# Fitting a helical minibinder to EP364R

How do you cover a greasy patch of protein when it is ringed with positive charge? That is the problem at this site on the ERCC4 domain-containing protein EP364R, where aliphatic and aromatic side chains lie among lysines. A binder has to bury the first kind without stranding the second away from water.

Here is our target: MYKIVVDSREQKPLWKKNLIVKKLDVGDYSIEGYENKIAIERKSLSDLFGTLGGGHKRFKKELERAESYEYFAIVIEGNYRSIRDKKFEGSFYCKMKGYVIIKILFTLHMKYKINFFMVNDRNEAKSVIKSLFNTYITLQ

And here is the 79-residue minibinder we start from: DDLEEARFWLEVFFSIYYDFKEDYDNGDISDEQIDAAKNVLSILDEDFSEELIESTGYSPERLEALEIMKEIVEELENQ

A model of the two together, with the target as the first chain:
């Protein structure tokens, strides 16, 4: 059994119980004892557009820190069509265009070997993150 | 560094440009593609000097795509 670590800056954690809260150097979620080896970043679509647009330089610094990690992935709370068409709650406030965000995401995936998963909602995000952590632990 | 950032945005630009130019040449360009072209061009123009862009290692012939896309966008917006 392992305990999930949540970054202290995550305002709405996916789990409410059995968490360790601490500052993480990479991502929003990790595993106790593996905080410098595995990390998962959770992104709403509004967060994704902000991160890849105006927040791009800060995000690249995080990716540089993640280079020494055994595993890093982004769990995106939205699907391809919602990104491409900018069809989501809060999209009015996003300056980046959906086609540009798609091209950035694929560029990051291929050039920087960043894993990502598109999920439909927070419950799916929980399931995917838990499955990734279960698999990581099994492979240790 | 600024040079690596410029290279990254140029790679994104070239990916957009490839689709944009093909669809423009076929008469099949969309408003969404025009908006995306404007978006990436704005980022490149605002964040990076012409000297920095020229320092990325892309040939002048490849970098000509920046002006080509700007000209096409202007043409399409004047119709």
């Amino acid at each position: 059994m392992y305990k999930i670590v949540v970054d202290s800056r995550e305002q709405k954690p996916l789990w409410k119980k059995n968490l360790i809260v601490k500052k993480l150097d990479v991502g929003d979620y990790s595993i106790e004892g593996y905080e410098n080896k595995i990390a998962i970043e959770r992104k709403s679509l509004s967060d994704l557009f902000g991160t890849l647009g105006g927040g791009h330089k800060r995000f690249k610094k995080e990716l540089e820190r993640a280079e020494s990690y055994e595993y890093f992935a982004i769990v995106i709370e939205g699907n391809y069509r919602s990104i491409r068409d900018k069809k989501f709650e809060g999209s009015f406030y996003c300056k980046m265009k959906g086609y540009v965000i798609i091209k950035i995401l694929f560029t990051l995936h291929m050039k920087y070997k960043i894993n990502f998963f598109m999920v439909n909602d927070r419950n799916e995000a929980k399931s995917v993150i838990k499955s990734l952590f279960n698999t990581y632990i099994t492979l240790q | 560094d600024d040079l690596e950032e410029a290279r990254f945005w140029l790679e994104v630009f070239f990916s957009i440009y490839y689709d944009f130019k093909e669809d423009y040449d076929n008469g099949d360009i969309s408003d969404e593609q025009i908006d995306a072209a404007k978006n990436v061009l704005s980022i490149l123009d605002e964040d990076f000097s012409e000297e920095l862009i020229e320092s990325t290692g892309y040939s002048p012939e490849r970098l000509e795509a920046l002006e080509i896309m700007k000209e096409i966008v202007e043409e399409l917006e004047n119709q």

The binder's first helix lies against the target's helical surface around Ile104, while its second meets Tyr99 and the neighbouring loop. Every structure you will hear about is computed, as is every verdict on whether binding rises, falls or holds; nothing is measured. Each mutant is built from, and compared with, the best design so far, which I call the parent.

## 1. p.Gln33Leu

For p.Gln33Leu, predicted binding to the target is higher. Gln33, on the binder's second helix, has no lasting contact with the target, whereas leucine settles against the target's Tyr99. Elsewhere, binder Ser15 comes to rest on target Lys103. A nonpolar side chain is a natural partner for an aromatic ring, and that probably explains the gain. This mutant becomes the parent.

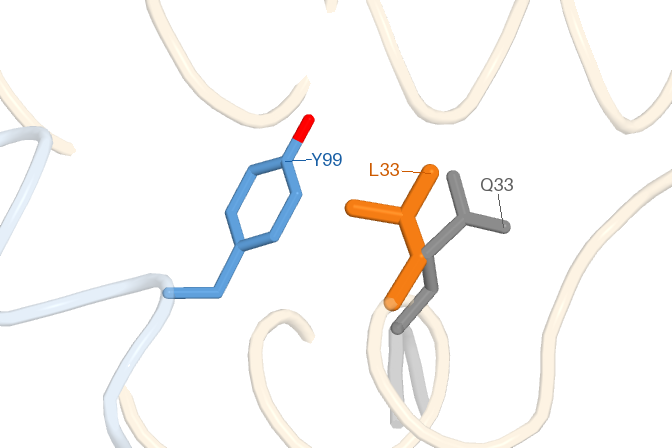
The p.Gln33Leu substitution beside target Tyr99, with the old side chain gray, the new one orange and target residues blue. Each close-up shows one of several predicted models, with close polar atoms joined by dashes; some don't hold up in repeat predictions, and the text doesn't count them.

## 2. p.Phe8Asn with p.Ala36Leu

Here's my read on p.Phe8Asn with p.Ala36Leu: probably a large loss in predicted affinity. In the parent, Phe8 of the first helix touches the target's His56, Ile104, Thr107 and Leu108, and Ala36 of the second sits against target Tyr99. The mutant cannot be placed reliably on the target. Losing a hydrophobic ring could do that, and so could crowding a small space, so we cannot assign blame here. We keep the parent.

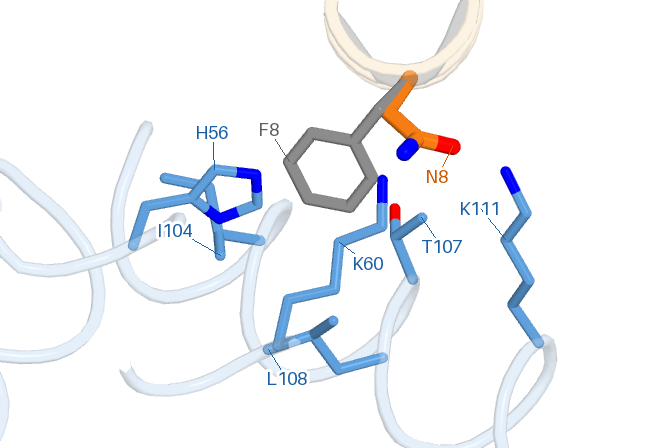
The p.Phe8Asn substitution, laid onto the parent's pose, with target His56, Ile104, Thr107 and Leu108.

## 3. p.Glu11Asp

By the model's reckoning, the p.Glu11Asp mutant is a stronger binder than the parent. Glu11, on the first helix, lies along the target's Lys111 and forms a salt bridge with it. Aspartate, one methylene shorter, keeps the bridge and gives up the packing. The contacts alone don't explain the gain, though a shorter side chain may lose less freedom on pairing. We carry Asp11 forward.

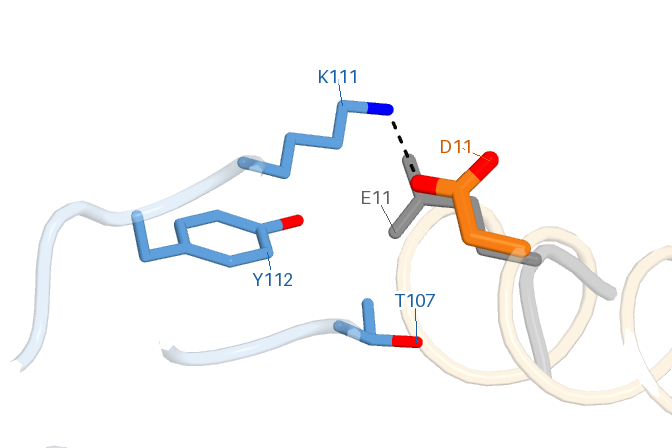
The p.Glu11Asp substitution with target Thr107, Lys111 and Tyr112.

## 4. p.Glu32Asp

Think of p.Glu32Asp as a neutral substitution for predicted binding. Glu32, on the second helix, has no consistent partner on the target. Aspartate comes near the target's Asp85, a like charge, but at no evident cost, perhaps because water screens the pair. The parent stays.

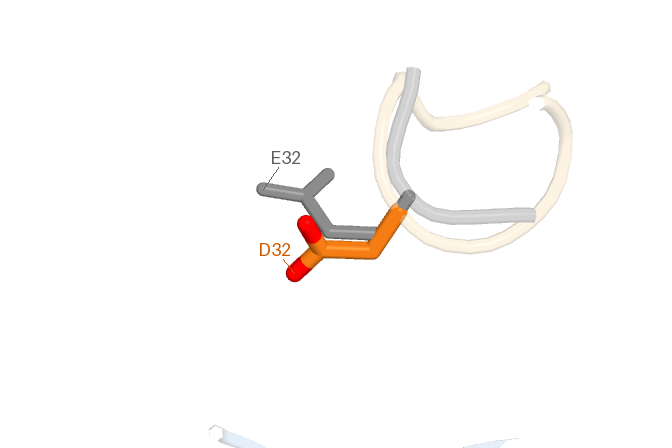
The p.Glu32Asp substitution, with no target residue close enough to be drawn.

## 5. p.Ile16Val

When we evaluate p.Ile16Val, it neither helps nor hurts computed binding. Ile16, on the first helix, reaches the target's Tyr99, Val100 and Lys103, while the smaller valine reaches only Lys103. Apparently those extra contacts are worth little, so not everything that touches the target is holding on to it. We keep isoleucine.

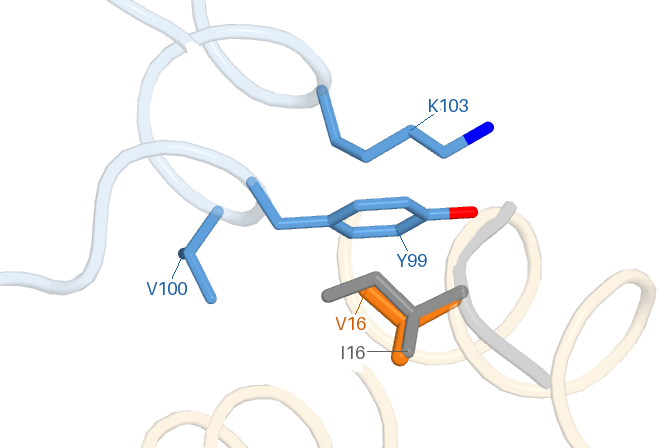
The p.Ile16Val substitution with target Tyr99, Val100 and Lys103.

## 6. p.Glu5Asn with p.Asp19Ser

According to the structural model, p.Glu5Asn with p.Asp19Ser decreases binding to the target. Both substitutions remove a negative charge from the first helix. Asn5 preserves the hydrogen bond that Glu5 makes to target His56, but loses the salt bridge to target Lys60. Asp19 pairs with target Lys103 and both touches and hydrogen-bonds to target Tyr99, whereas serine only grazes that tyrosine. Binder Ser15 also lets go of Lys103. Weaker charge pairing is a plausible cause, though this mutant cannot tell us which position matters. We set it aside.

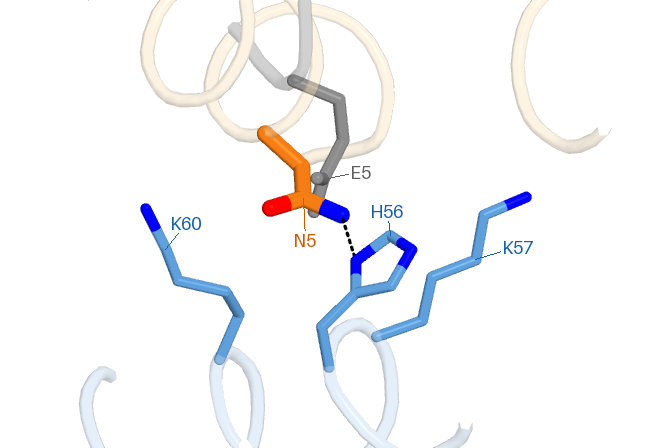
The p.Glu5Asn substitution with target His56, Lys57 and Lys60.

## 7. p.Glu4Asp with p.Phe8His

For p.Glu4Asp with p.Phe8His, binding is expected to be lower. On the first helix, Glu4 forms a salt bridge with target Lys60, which the shorter aspartate scarcely reaches. His8 touches and hydrogen-bonds to target His56, but abandons Phe8's contacts with the target's Ile104, Thr107, Leu108 and Tyr112. A new bridge from binder Asp2 to target Lys57 does not make up the difference. I suspect the more polar ring suits this patch poorly, but the lost Glu4 bridge may count too. The parent stands.

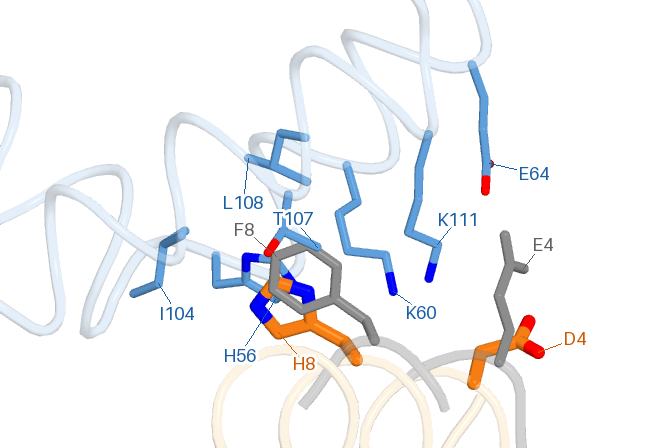
The p.Phe8His and p.Glu4Asp substitutions with target His56, Lys60, Ile104, Thr107 and Leu108.

## 8. p.Val12Ser

My read on p.Val12Ser is a steep drop in predicted affinity. Val12, one turn along the helix from Phe8, presses against the target's Ile104 and Thr107. With serine there, the model finds no dependable arrangement for the complex. Serine is smaller and carries a hydroxyl that is costly to bury, so it probably leaves a polar gap in the hydrophobic core of the interface. Valine stays.

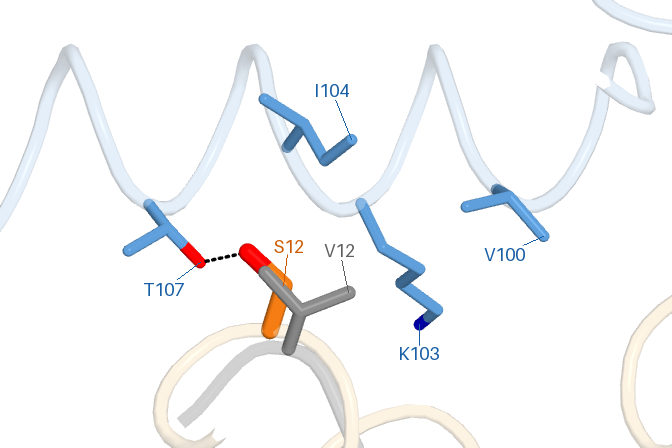
The p.Val12Ser substitution with target Val100, Lys103, Ile104 and Thr107.

## 9. p.Asn39Asp

The model reckons the p.Asn39Asp mutant a weaker binder than the parent. Asn39, on the second helix, hydrogen-bonds to the backbone of target Lys97 and rests against that residue and Val100. Aspartate merely brushes the target's Lys95, Met96, Lys97 and Val100. You might expect an acid to do well among lysines, but an amide can donate a hydrogen bond and a carboxylate cannot. The loop probably needs that donor. We keep the parent.

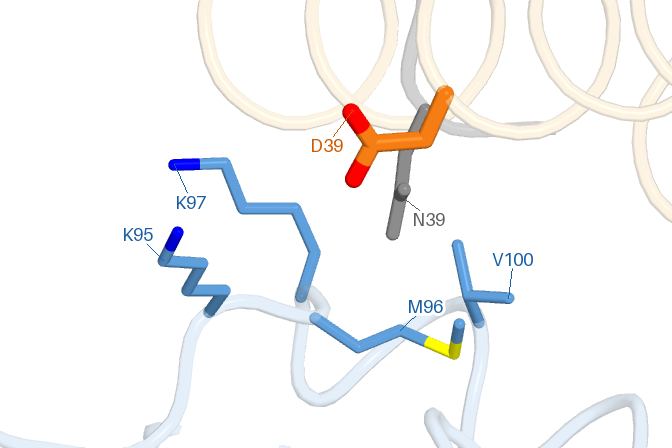
The p.Asn39Asp substitution with target Lys95, Met96, Lys97 and Val100.

## 10. p.Glu5Val

You can think of p.Glu5Val as making no real difference to modelled binding. Binder Glu5's hydrogen bond to target His56 and salt bridge to target Lys60 give way to a nonpolar contact with Lys60. Meanwhile, binder Trp9 takes over His56 from Phe8 and hydrogen-bonds to it, which may compensate. So the charge at position 5 looks dispensable, which points suspicion, without proof, at p.Asp19Ser in mutant 6. The parent is unchanged.

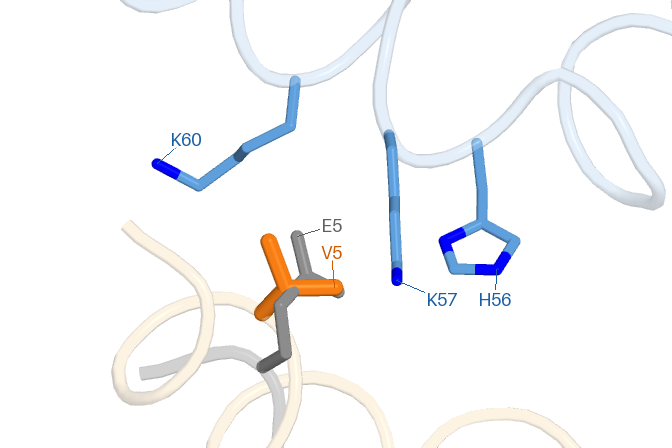
The p.Glu5Val substitution with target His56, Lys57 and Lys60.

## 11. p.Asp1Asn with p.Phe8Leu

Evaluated together, p.Asp1Asn and p.Phe8Leu hurt predicted binding. Position 1, in the loop at the binder's tip, has no stable target contact with either residue. Leu8 retains the target's Thr107, Leu108 and Tyr112 but loses His56 and Ile104, while binder Trp9 picks up target Val100. Leucine is hydrophobic but probably covers too little of the patch, although the lost charge at position 1 cannot be ruled out. We adopt neither substitution.

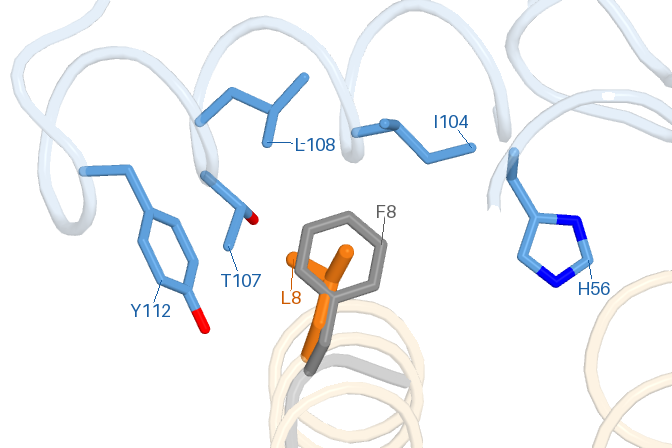
The p.Phe8Leu substitution with target His56, Ile104, Thr107, Leu108 and Tyr112.

## 12. p.Leu33Met with p.Asp35Tyr

In the structural model, p.Leu33Met with p.Asp35Tyr weakens binding. Both second-helix positions keep their partners: Met33 still meets target Tyr99, and Tyr35 still meets target Lys97. Target His56 again passes from binder Phe8 to Trp9, as it does harmlessly in mutant 10. The contacts therefore leave this loss unexplained; methionine's flexibility and the removal of an acid beside a lysine are only candidates. The parent stays.

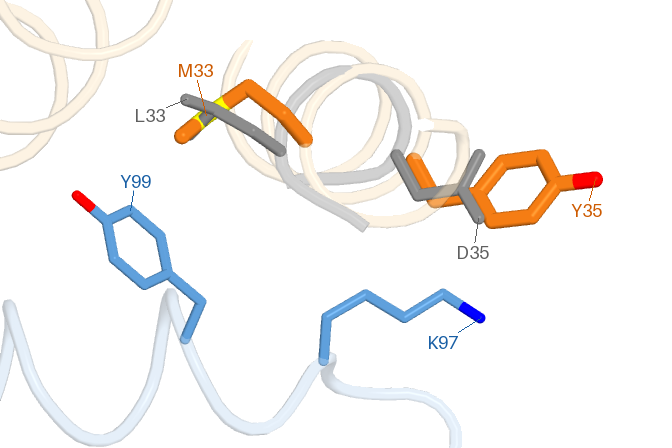
The p.Leu33Met and p.Asp35Tyr substitutions with target Lys97 and Tyr99.

## 13. p.Glu5Asp with p.Asn39Gln

For p.Glu5Asp with p.Asn39Gln, computed binding to the target is higher. Binder Asp5 keeps the salt bridge to target Lys60 and drops the hydrogen bond to His56. Binder Gln39 keeps the hydrogen bond to the backbone of target Lys97 and adds one to the backbone of Lys95. It also trades target Val100 for Met96, which binder Ile43 releases. A longer amide reaching further along the loop is an appealing explanation, but neither substitution is tested alone. Both go into the new parent.

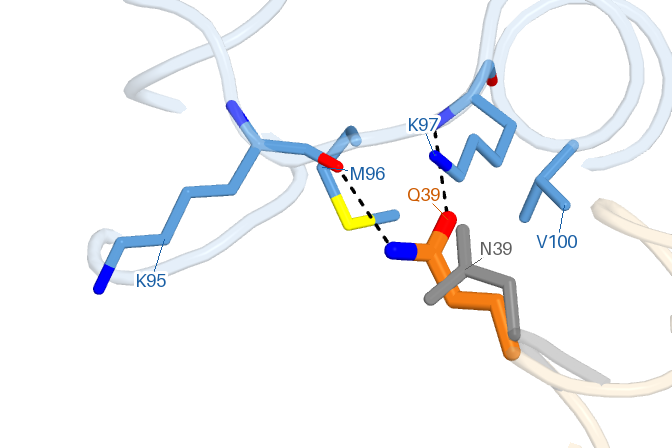
The p.Asn39Gln substitution with target Lys95, Met96, Lys97 and Val100.

## 14. p.Phe8Lys

Here's how I read p.Phe8Lys: probably a severe loss in modelled affinity. Binder Phe8 covers the target's Ile104, Thr107, Leu108 and Tyr112, whereas lysine makes only glancing contact with His56 and Tyr112. Binder Val12 loses target Thr107 as well. This time position 8 changes alone, so the effect belongs to it. A flexible, positively charged chain is presumably a poor cover for a hydrophobic patch bordered by lysines. We keep phenylalanine.

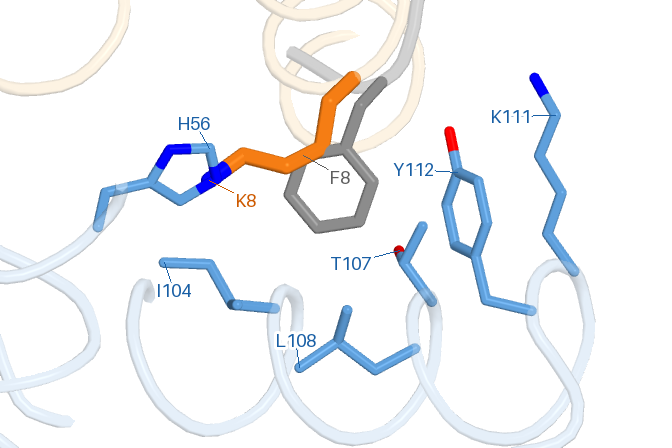
The p.Phe8Lys substitution with target His56, Ile104, Thr107, Leu108, Lys111 and Tyr112.

## 15. p.Ala36Leu

By the model's reckoning, the p.Ala36Leu mutant is a far weaker binder than the parent. Binder Ala36 tucks its methyl group against target Tyr99, and with leucine no trustworthy complex emerges. Most likely there is no room for the larger side chain, although leucine suits position 33, a turn away beside the same tyrosine. This substitution could account for mutant 2 by itself, leaving the effect of p.Phe8Asn unknown. Alanine stays.

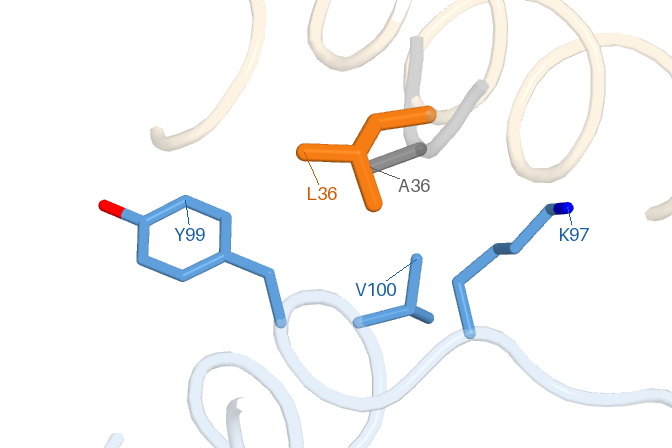
The p.Ala36Leu substitution with target Lys97, Tyr99 and Val100.

## 16. p.Val40Ile with p.Leu52Ile

Think of p.Val40Ile with p.Leu52Ile as neutral for expected binding. Neither position 40, on the binder's second helix, nor position 52, on its third, holds on to the target before or after. Binder Trp9 gains a contact with target His56, to no clear benefit. Conservative swaps away from the contact surface seem to be tolerated, and we retain the parent.

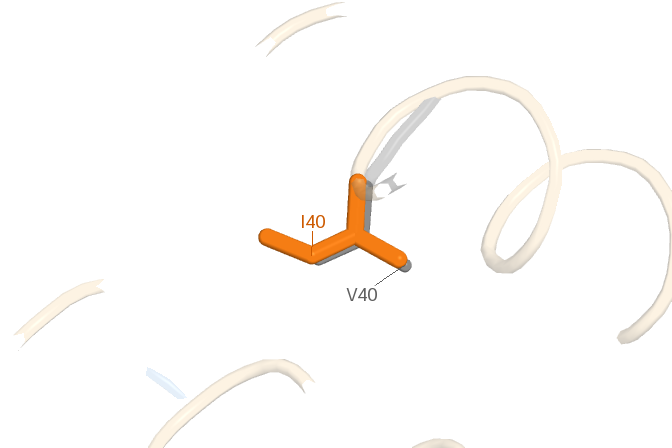
The p.Val40Ile substitution, with no target residue near enough to be drawn.

## What this target asks of a binder

The best design is mutant 13, carrying p.Glu5Asp, p.Glu11Asp, p.Gln33Leu and p.Asn39Gln. It is predicted to bind far better than the starting design, with a confidently modelled interface.

Its sequence is: DDLEDARFWLDVFFSIYYDFKEDYDNGDISDELIDAAKQVLSILDEDFSEELIESTGYSPERLEALEIMKEIVEELENQ

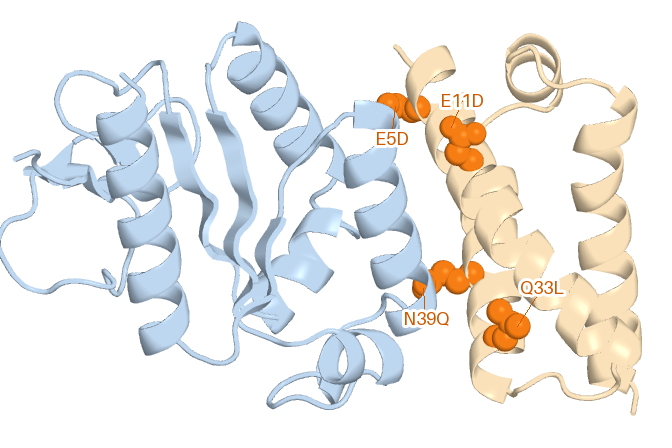
The whole final complex, with the target pale blue, the binder pale orange and side chains that differ from the start as orange spheres.

The predictions favor a hydrophobic centre on the binder's first helix, with phenylalanine at 8 and valine at 12 covering the target's surface around Ile104 and Thr107. Binder Trp9 and Ile16 extend that cover, and valine also serves at 16.

Around the centre, they favor acids facing the target's lysines: binder Asp11 for Lys111, Asp19 for Lys103 and Asp5 for Lys60, though the last charge appears optional. On the second helix, they favor leucine at 33 and a small alanine at 36 against target Tyr99, with an amide at 39, glutamine in the best design, bonding to the backbone of the target's loop.

What they warn against is a positive charge at binder position 8, a small polar residue at 12, bulk at 36 and a carboxylate where position 39 meets the target's backbone.